Mutational analysis of a nanobody against an AMP-binding enzyme C-terminal domain

The target is an AMP-binding enzyme C-terminal domain-containing protein from Burkholderiales, of which the sequence may represent one domain. Its site combines a helical face with neighbouring loop and strand residues.

Target sequence: MIEEPMHGHPAVALAAAVGRPDAHAGEVPAVYVQLRPGATATPAELQDWAQAHIVERAAWPKEVKILPTLPTTPVGKIFKPALTDMEIESVVQDEARSAGISLRSCSVLRDPQRGIVVRWAADQDDGALAQRLGRFTFQTERV

Starting nanobody sequence: QVQLQESGGGLVQPGGSLRLSCAASGTVSLGSYTGWYRQAPGKERELVASIWLIGSTKYAESVEGRFTISRDNVKNTLYLQMNSLKPEDTAMYYCRDFRTDSWGQGTQVTVSS

Structure prediction before any mutation:
């Protein structure tokens, strides 16, 4: 639905769609792109491409992110959990910024029983960040 | 705001080695995808190497086989081991954290006889 249309762009070598945590919707689409060697494109061009070629508006990514390379397994398959972790880290950083809090650390743990657990640390937080993060589906631990 | 600090640059003869380090200020951790860029005088900044937390890497063709990117996730430090250095490797080297789109201020590497 998302990846195939993105591969239609001449500059795109690889495209991967993952979920970004969202306090209202649970998650929203996020798209990562690796460009072909020597190709140029901007995130805005790729967003325009997505809107022109993805029929389902709910699947339109709010943001297309371009990276030098996407994470792959040794056999060359895209390892989407690393991209999902990056989106989770981005969400936590955005929420900390909104609360005026500087994070000391943020890491994503995949626990077989608890699922995704975000471990975070900050010097000064009277519970504001923990409260904001409670709006998302992932678990959190302050360390 | 994350501030990145590079170190380990310097003057070295062709064929020599240097090891660059990059850490976030204080105890702040690096994100899951990080890399090294360089910029020679009069040229555009270019990717040298990048590494995902899971170990997946990419190298510029001009440095492949000579440079090695690595991370110490306990120390939250990014490294670039630079072997068999050539005059064309002369540049200001910067680390980048893709989570925050943060850059360091750079460390100079100069390779000359």
């Amino acid at each position: 639905m998302i990846e195939e249309p993105m591969h239609g762009h001449p500059a795109v070598a690889l495209a991967a769609a993952v979920g970004r945590p969202d306090a209202h919707a649970g998650e929203v689409p996020a798209v990562y792109v690796q460009l072909r060697p020597g190709a140029t494109a901007t995130p805005a061009e790729l967003q325009d491409w997505a809107q022109a070629h993805i029929v389902e508006r709910a699947a339109w990514p709010k943001e297309v992110k371009i990276l030098p390379t996407l994470p792959t397994t040794p056999v060359g398959k895209i390892f989407k959990p690393a991209l999902t972790d990056m989106e989770i880290e981005s969400v936590v950083q955005d929420e900390a910024r909104s609360a005026g809090i500087s994070l000391r650390s943020c890491s994503v743990l995949r626990d077989p029983q608890r699922g995704i657990v975000v471990r975070w640390a900050a010097d000064q937080d009277d519970g504001a960040l923990a409260q904001r993060l409670g709006r998302f589906t992932f678990q959190t631990e302050r360390v | 705001q994350v501030q990145l600090q590079e170190s380990g640059g310097g003057l070295v003869q062709p064929g020599g080695s240097l090891r660059l380090s990059c850490a976030a200020s204080g105890t702040v951790s690096l994100g899951s995808y990080t890399g090294w860029y360089r910029q020679a005088p009069g040229k555009e900044r270019e990717l040298v190497a990048s590494i995902w937390l899971i170990g997946s890497t990419k190298y510029a063709e001009s440095v492949e086989g000579r440079f090695t990117i690595s991370r110490d996730n306990v120390k939250n430090t990014l490294y670039l081991q630079m072997n068999s250095l050539k005059p064309e490797d002369t540049a200001m080297y910067y680390c980048r954290d893709f989570r925050t789109d943060s850059w360091g201020q750079g460390t100079q590497v100069t390779v000359s006889s």

All structures and binding outcomes described here come from computational prediction, not measurement. Residues are numbered sequentially along each chain, without an antibody numbering scheme. Each round mutates the template, meaning the best design so far.

Round 1 makes Thr27Gln in CDR1, where threonine only grazes target Arg104. The variant is predicted to bind more tightly than the starting design and becomes the template. Glutamine also only grazes Arg104, so the contacts do not explain the gain.

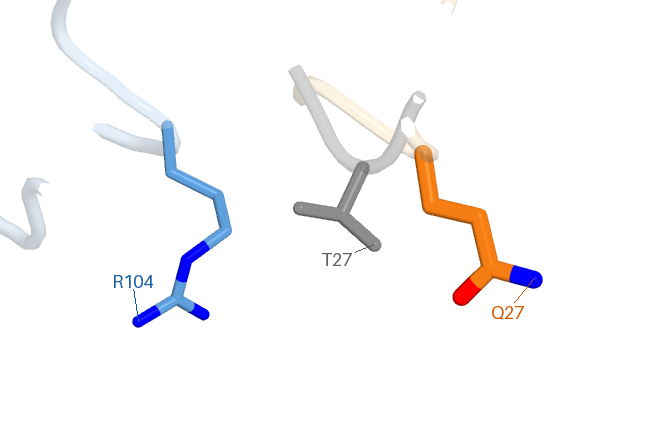
Thr27Gln beside target Arg104, with the old side chain gray, the new one orange and the target blue. Each close-up shows one of several predicted models, with close polar atoms joined by dashes; the description keeps to bonds found in a majority of the models.

Round 2 makes Ser29Met. The serine lies against target Ser105 and shares a backbone hydrogen bond with target Arg104. With this mutation, modelled binding weakens greatly, and the template stands. Methionine keeps both contacts, leaving the cause unclear, although its length may be hard to accommodate beside paired backbones.

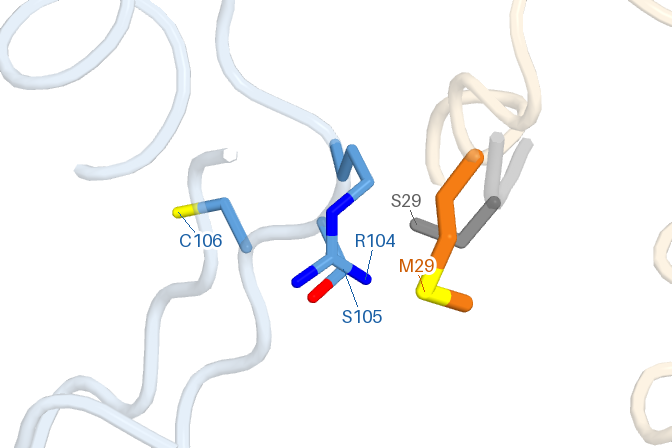
Ser29Met beside target Arg104, Ser105 and Cys106.

Round 3 makes Trp52Tyr in CDR2. Tryptophan touches target Leu67, Pro71, Ala82, Leu83 and Met86 and hydrogen-bonds to the Thr69 backbone. Variant and template are predicted to bind about equally, so the template stays. Tyrosine keeps that bond and touches target Leu70, Pro71 and Met86, while binder Tyr33 exchanges target Thr69 for Met86. Either aromatic hydrogen-bond donor apparently suits this largely nonpolar patch.

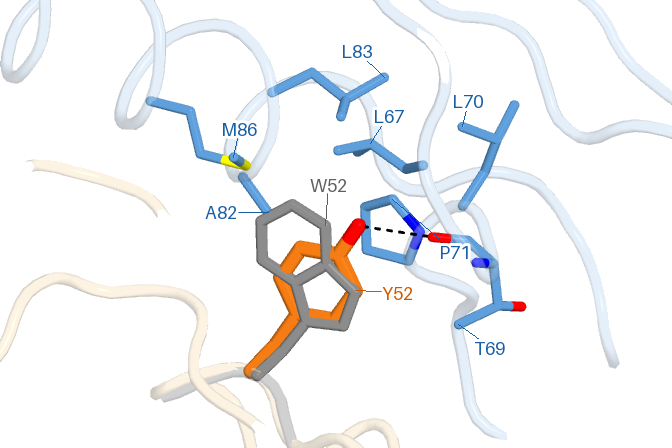
Trp52Tyr among target Leu67, Thr69, Pro71 and Met86.

Round 4 makes Val28Ile + Trp52Tyr. Valine rests against target Arg104, and tryptophan covers the patch around target Pro71. The likely result is a large loss of affinity, and the pair is not adopted. No reliable binding pose emerges. Since Trp52Tyr alone is neutral, adding Val28Ile appears costly in this particular background.

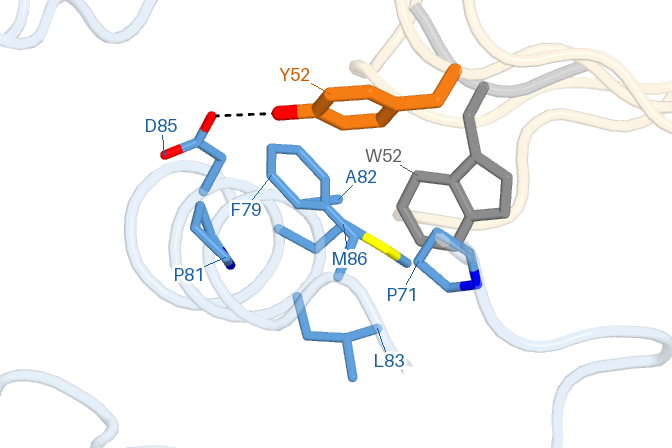
Trp52Tyr near target Pro71, Phe79, Ala82 and Met86.

Round 5 makes Gln27Phe + Val28Leu + Tyr33Glu + Trp52Asn. The first two positions border target Arg104, while both aromatics touch target Leu67 and bond to the Thr69 backbone. Predicted affinity is sharply reduced, leaving the template in place. The variant cannot be placed with confidence. Replacing two rings with polar groups plausibly strips nonpolar packing, but no single mutation can be blamed.

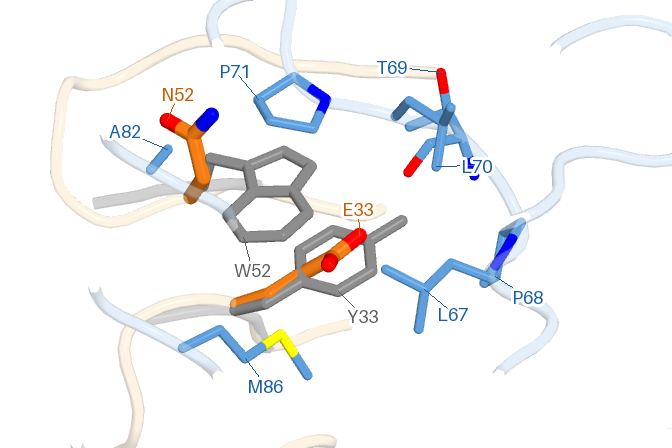
Trp52Asn and Tyr33Glu, laid onto the template's pose, near target Leu67, Thr69 and Pro71.

Round 6 makes Val28Gly + Gly31Ser + Tyr33Leu + Phe98Leu. On the target, valine meets Arg104, glycine brushes Glu89, and both rings lie against Pro68. Through these mutations computed affinity falls steeply, and none is kept. The binding geometry is uncertain; the loss of aromatic cover over Pro68 is one possible cause.

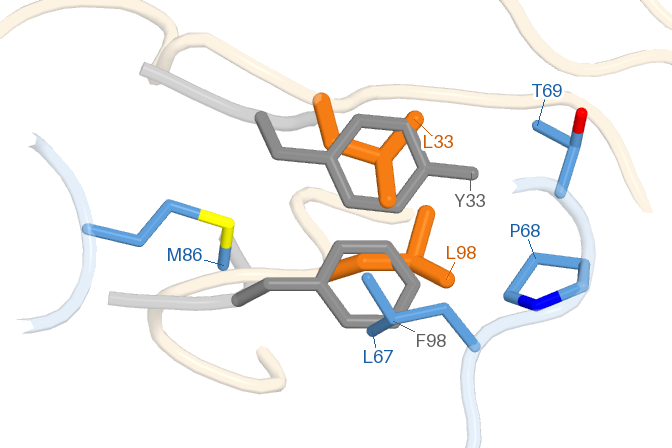
Tyr33Leu and Phe98Leu near target Leu67, Pro68, Thr69 and Met86.

Round 7 makes Val28Ile + Trp52Tyr + Ser56Ile + Phe98Tyr. On the target, valine touches Arg104, tryptophan the Pro71 patch and phenylalanine Pro68, while serine skims Leu70 to Thr72. This variant is predicted to bind more tightly and becomes the template.

Binder Ile28 still meets target Arg104, and binder Tyr52 keeps the bond to target Thr69. The new Ile56 packs against target Pro71 and Phe79, and the new Tyr98 against target Leu67 and Pro68. Binder Tyr33 and Ser50 gain hydrogen bonds to Thr69, although binder Lys58 loses one to Pro68. Because the pair from round 4 is present, Ser56Ile, Phe98Tyr or both appear to compensate, perhaps by burying more nonpolar surface.

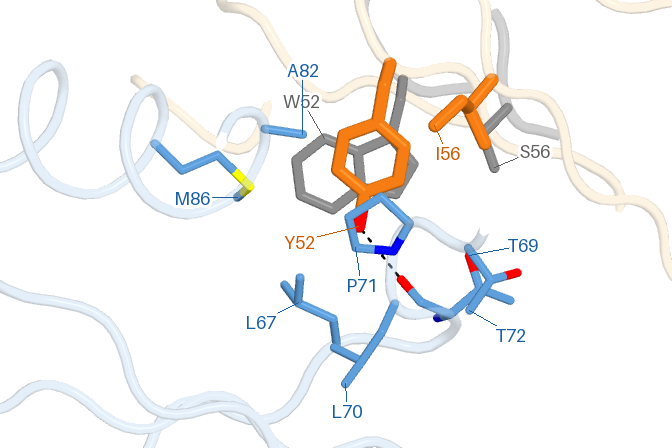
Trp52Tyr and Ser56Ile near target Thr69, Leu70, Pro71 and Thr72.

Round 8 makes Tyr33Ile + Ile56Gly + Tyr98Lys + Arg99Pro. On the target, the tyrosines cover Leu67 and Pro68, isoleucine touches Pro71 and Phe79, and arginine meets Glu89 and Gln93. Once these are applied, binding should weaken greatly, so the template stands. No dependable pose is found, possibly because several packing groups vanish while proline constrains CDR3.

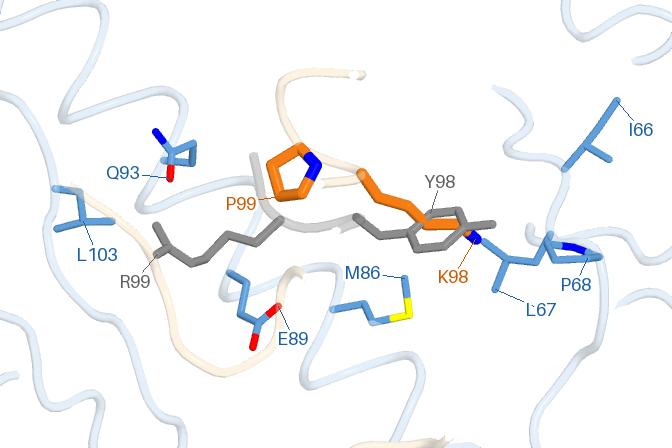
Arg99Pro and Tyr98Lys, laid onto the template's pose, near target Leu67, Pro68, Glu89 and Gln93.

Round 9 makes Gln27Thr + Tyr52Asp + Ile54Val + Ile56Ser. In this template glutamine hydrogen-bonds to target Arg104, and the three CDR2 residues together cover target Leu70, Pro71, Phe79 and Ala82. Set against the template, the variant is predicted to bind far more weakly and is discarded. Its placement is unresolved. Smaller or charged groups probably suit this hydrophobic surface poorly, though their effects cannot be separated.

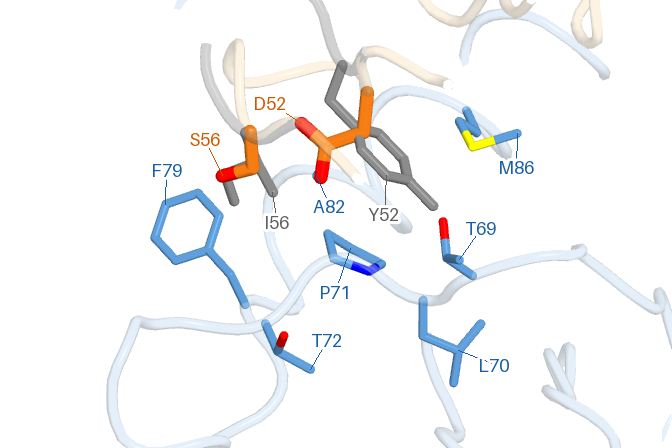
Tyr52Asp and Ile56Ser, laid onto the template's pose, near target Leu70, Pro71 and Phe79.

Round 10 makes Tyr33Gly. Tyrosine lies against target Leu67, Pro68 and Met86 and bonds to both backbone and side chain of Thr69. The prediction reads as a large loss of affinity, and tyrosine stays. Glycine scarcely reaches Met86, and the bonds from binder Ser29 to target Arg104 and binder Arg99 to target Gln93 disappear. The ring therefore seems to steady the interface well beyond its own contacts.

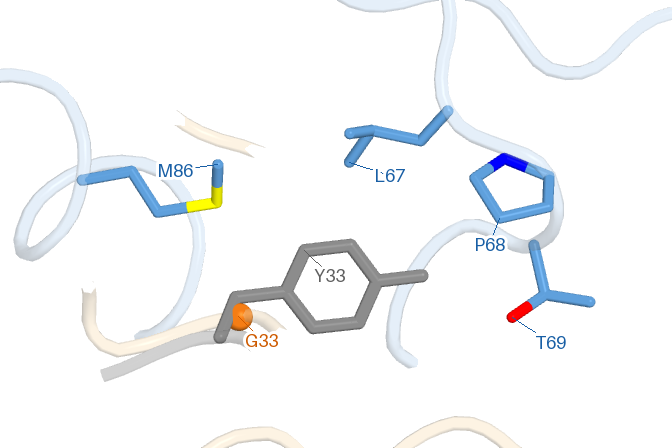
Tyr33Gly beside target Leu67, Pro68, Thr69 and Met86.

Round 11 makes Ser50Tyr in CDR2, where serine hydrogen-bonds to target Thr69. Computed affinity after the mutation is much reduced, and the template is retained. The new ring touches target Pro68, but Thr69 loses the serine's bond and one from binder Tyr33. A bulky residue probably disturbs this closely fitted polar network.

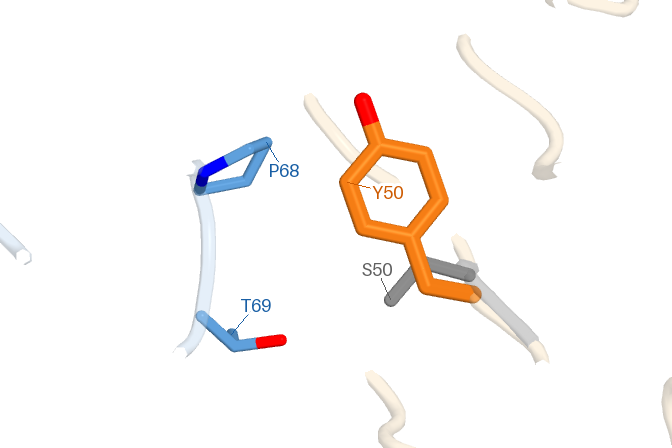
Ser50Tyr beside target Pro68 and Thr69.

Round 12 makes Ser29Arg + Gly31Asn + Tyr33Trp + Arg99Phe. On the target, serine pairs with Arg104, tyrosine bonds to Thr69, and glycine and arginine border Glu89. With the binder so modified, its predicted affinity drops sharply, and the template stands. No trustworthy pose results. All four positions receive bulkier or stiffer groups, so crowding is plausible but unproven.

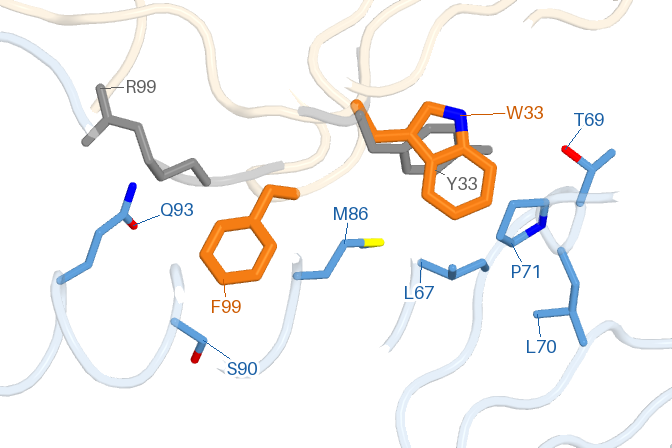
Tyr33Trp and Arg99Phe near target Leu67, Thr69, Met86 and Gln93.

Round 13 makes Ser29Thr + Ser32Asn + Ile56Met + Tyr98Phe. On the target, the serines bond to Arg104 and Glu89 respectively, isoleucine touches Pro71 and Phe79, and tyrosine covers Leu67 and Pro68. The variant is expected to bind about as tightly as the template, which remains. Threonine and phenylalanine preserve their predecessors' contacts, and methionine also reaches target Thr72 and Thr73. Asparagine gives up a side-chain bond to Glu89 but touches target Met86. These fairly conservative exchanges seem tolerated together, though opposing effects may cancel.

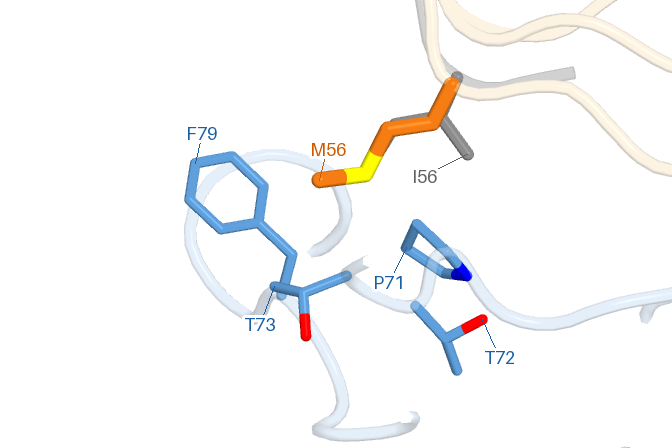
Ile56Met beside target Pro71, Thr72, Thr73 and Phe79.

Round 14 makes Lys58Ala + Arg99Ile. Lysine touches target Thr69 and bonds to Thr72; arginine touches target Glu89 and bonds to Gln93. The prediction points to a gain in affinity, and the variant becomes the template. Both hydrogen bonds go, but alanine still meets Thr69, isoleucine lies against target Met86 and Glu89, and binder Thr100 now touches Gln93. Nonpolar packing on the helix, or shedding two flexible charged side chains, may account for the gain; neither mutation is tested alone.

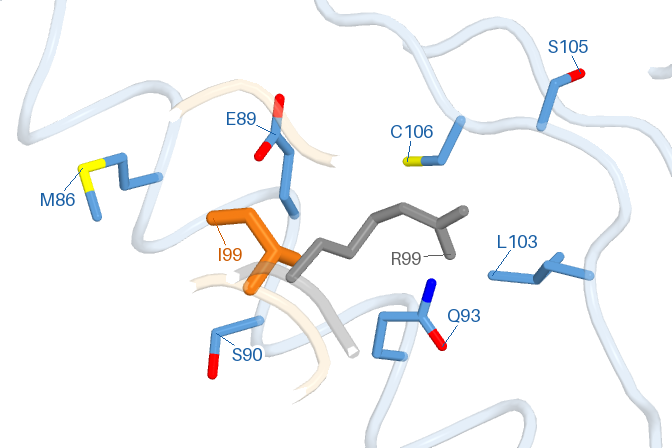
Arg99Ile near target Met86, Glu89 and Gln93.

Round 15 makes Gly26Ile + Tyr33Leu + Ile54Tyr + Thr100Trp. On the target, the glycine backbone bonds to Arg104 and tyrosine to Thr69, while isoleucine touches Phe79 and threonine Gln93. Under these mutations modelled binding weakens greatly, and the template holds. The new tyrosine bonds to target Asp85 and Arg110, and tryptophan lies along target Leu103 to Ser105. However, binder Ile26 makes no stable contact, and the leucine lacks the Thr69 bonds. The added contacts apparently fail to offset these losses.

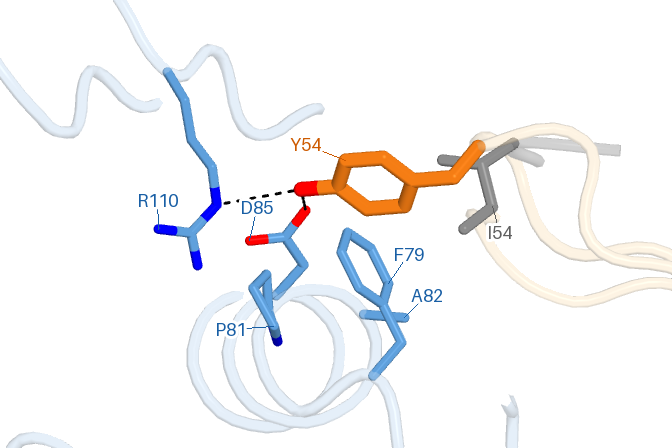
Ile54Tyr near target Phe79, Asp85 and Arg110.

The best design is that of round 14, carrying Thr27Gln + Val28Ile + Trp52Tyr + Ser56Ile + Lys58Ala + Phe98Tyr + Arg99Ile. Its interface is confidently modelled, and its predicted binding is far better than that of the starting nanobody.

Final sequence: QVQLQESGGGLVQPGGSLRLSCAASGQISLGSYTGWYRQAPGKERELVASIYLIGITAYAESVEGRFTISRDNVKNTLYLQMNSLKPEDTAMYYCRDYITDSWGQGTQVTVSS

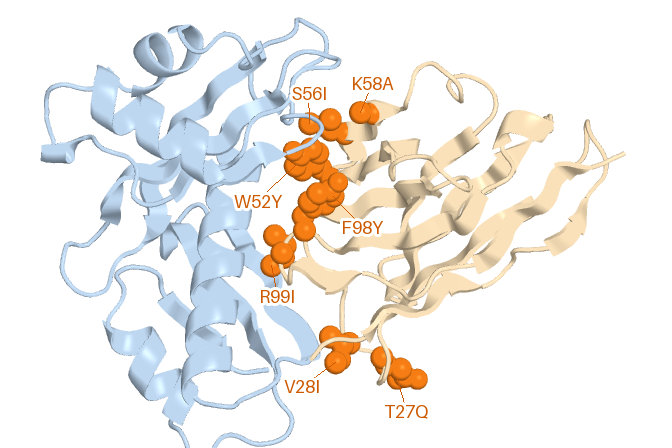
The final complex, with the target pale blue, the binder pale orange and side chains that differ from the start as orange spheres.

The predictions favor a binder centred on the target segment from Leu67 to Pro71. Binder position 33 calls for tyrosine, which combines packing with hydrogen bonds to target Thr69, and position 50 for a small polar partner such as serine. Binder position 52 accepts tryptophan or tyrosine, and position 98 phenylalanine or tyrosine.

Around this core, the favored design places nonpolar side chains at binder positions 54 and 56, facing target Phe79 and Pro71, and at 99, facing target Met86, with alanine sufficient at 58. These preferences rest on combined mutations. CDR1 holds target Arg104 through the backbones of binder Gly26 and Ser29, and target Glu89 through binder Ser32, with glutamine preferred to threonine at 27. The predictions argue against replacing binder Tyr33, placing a long side chain at 29 or a bulky one at 50, or trading the central aromatic rings for small or charged residues.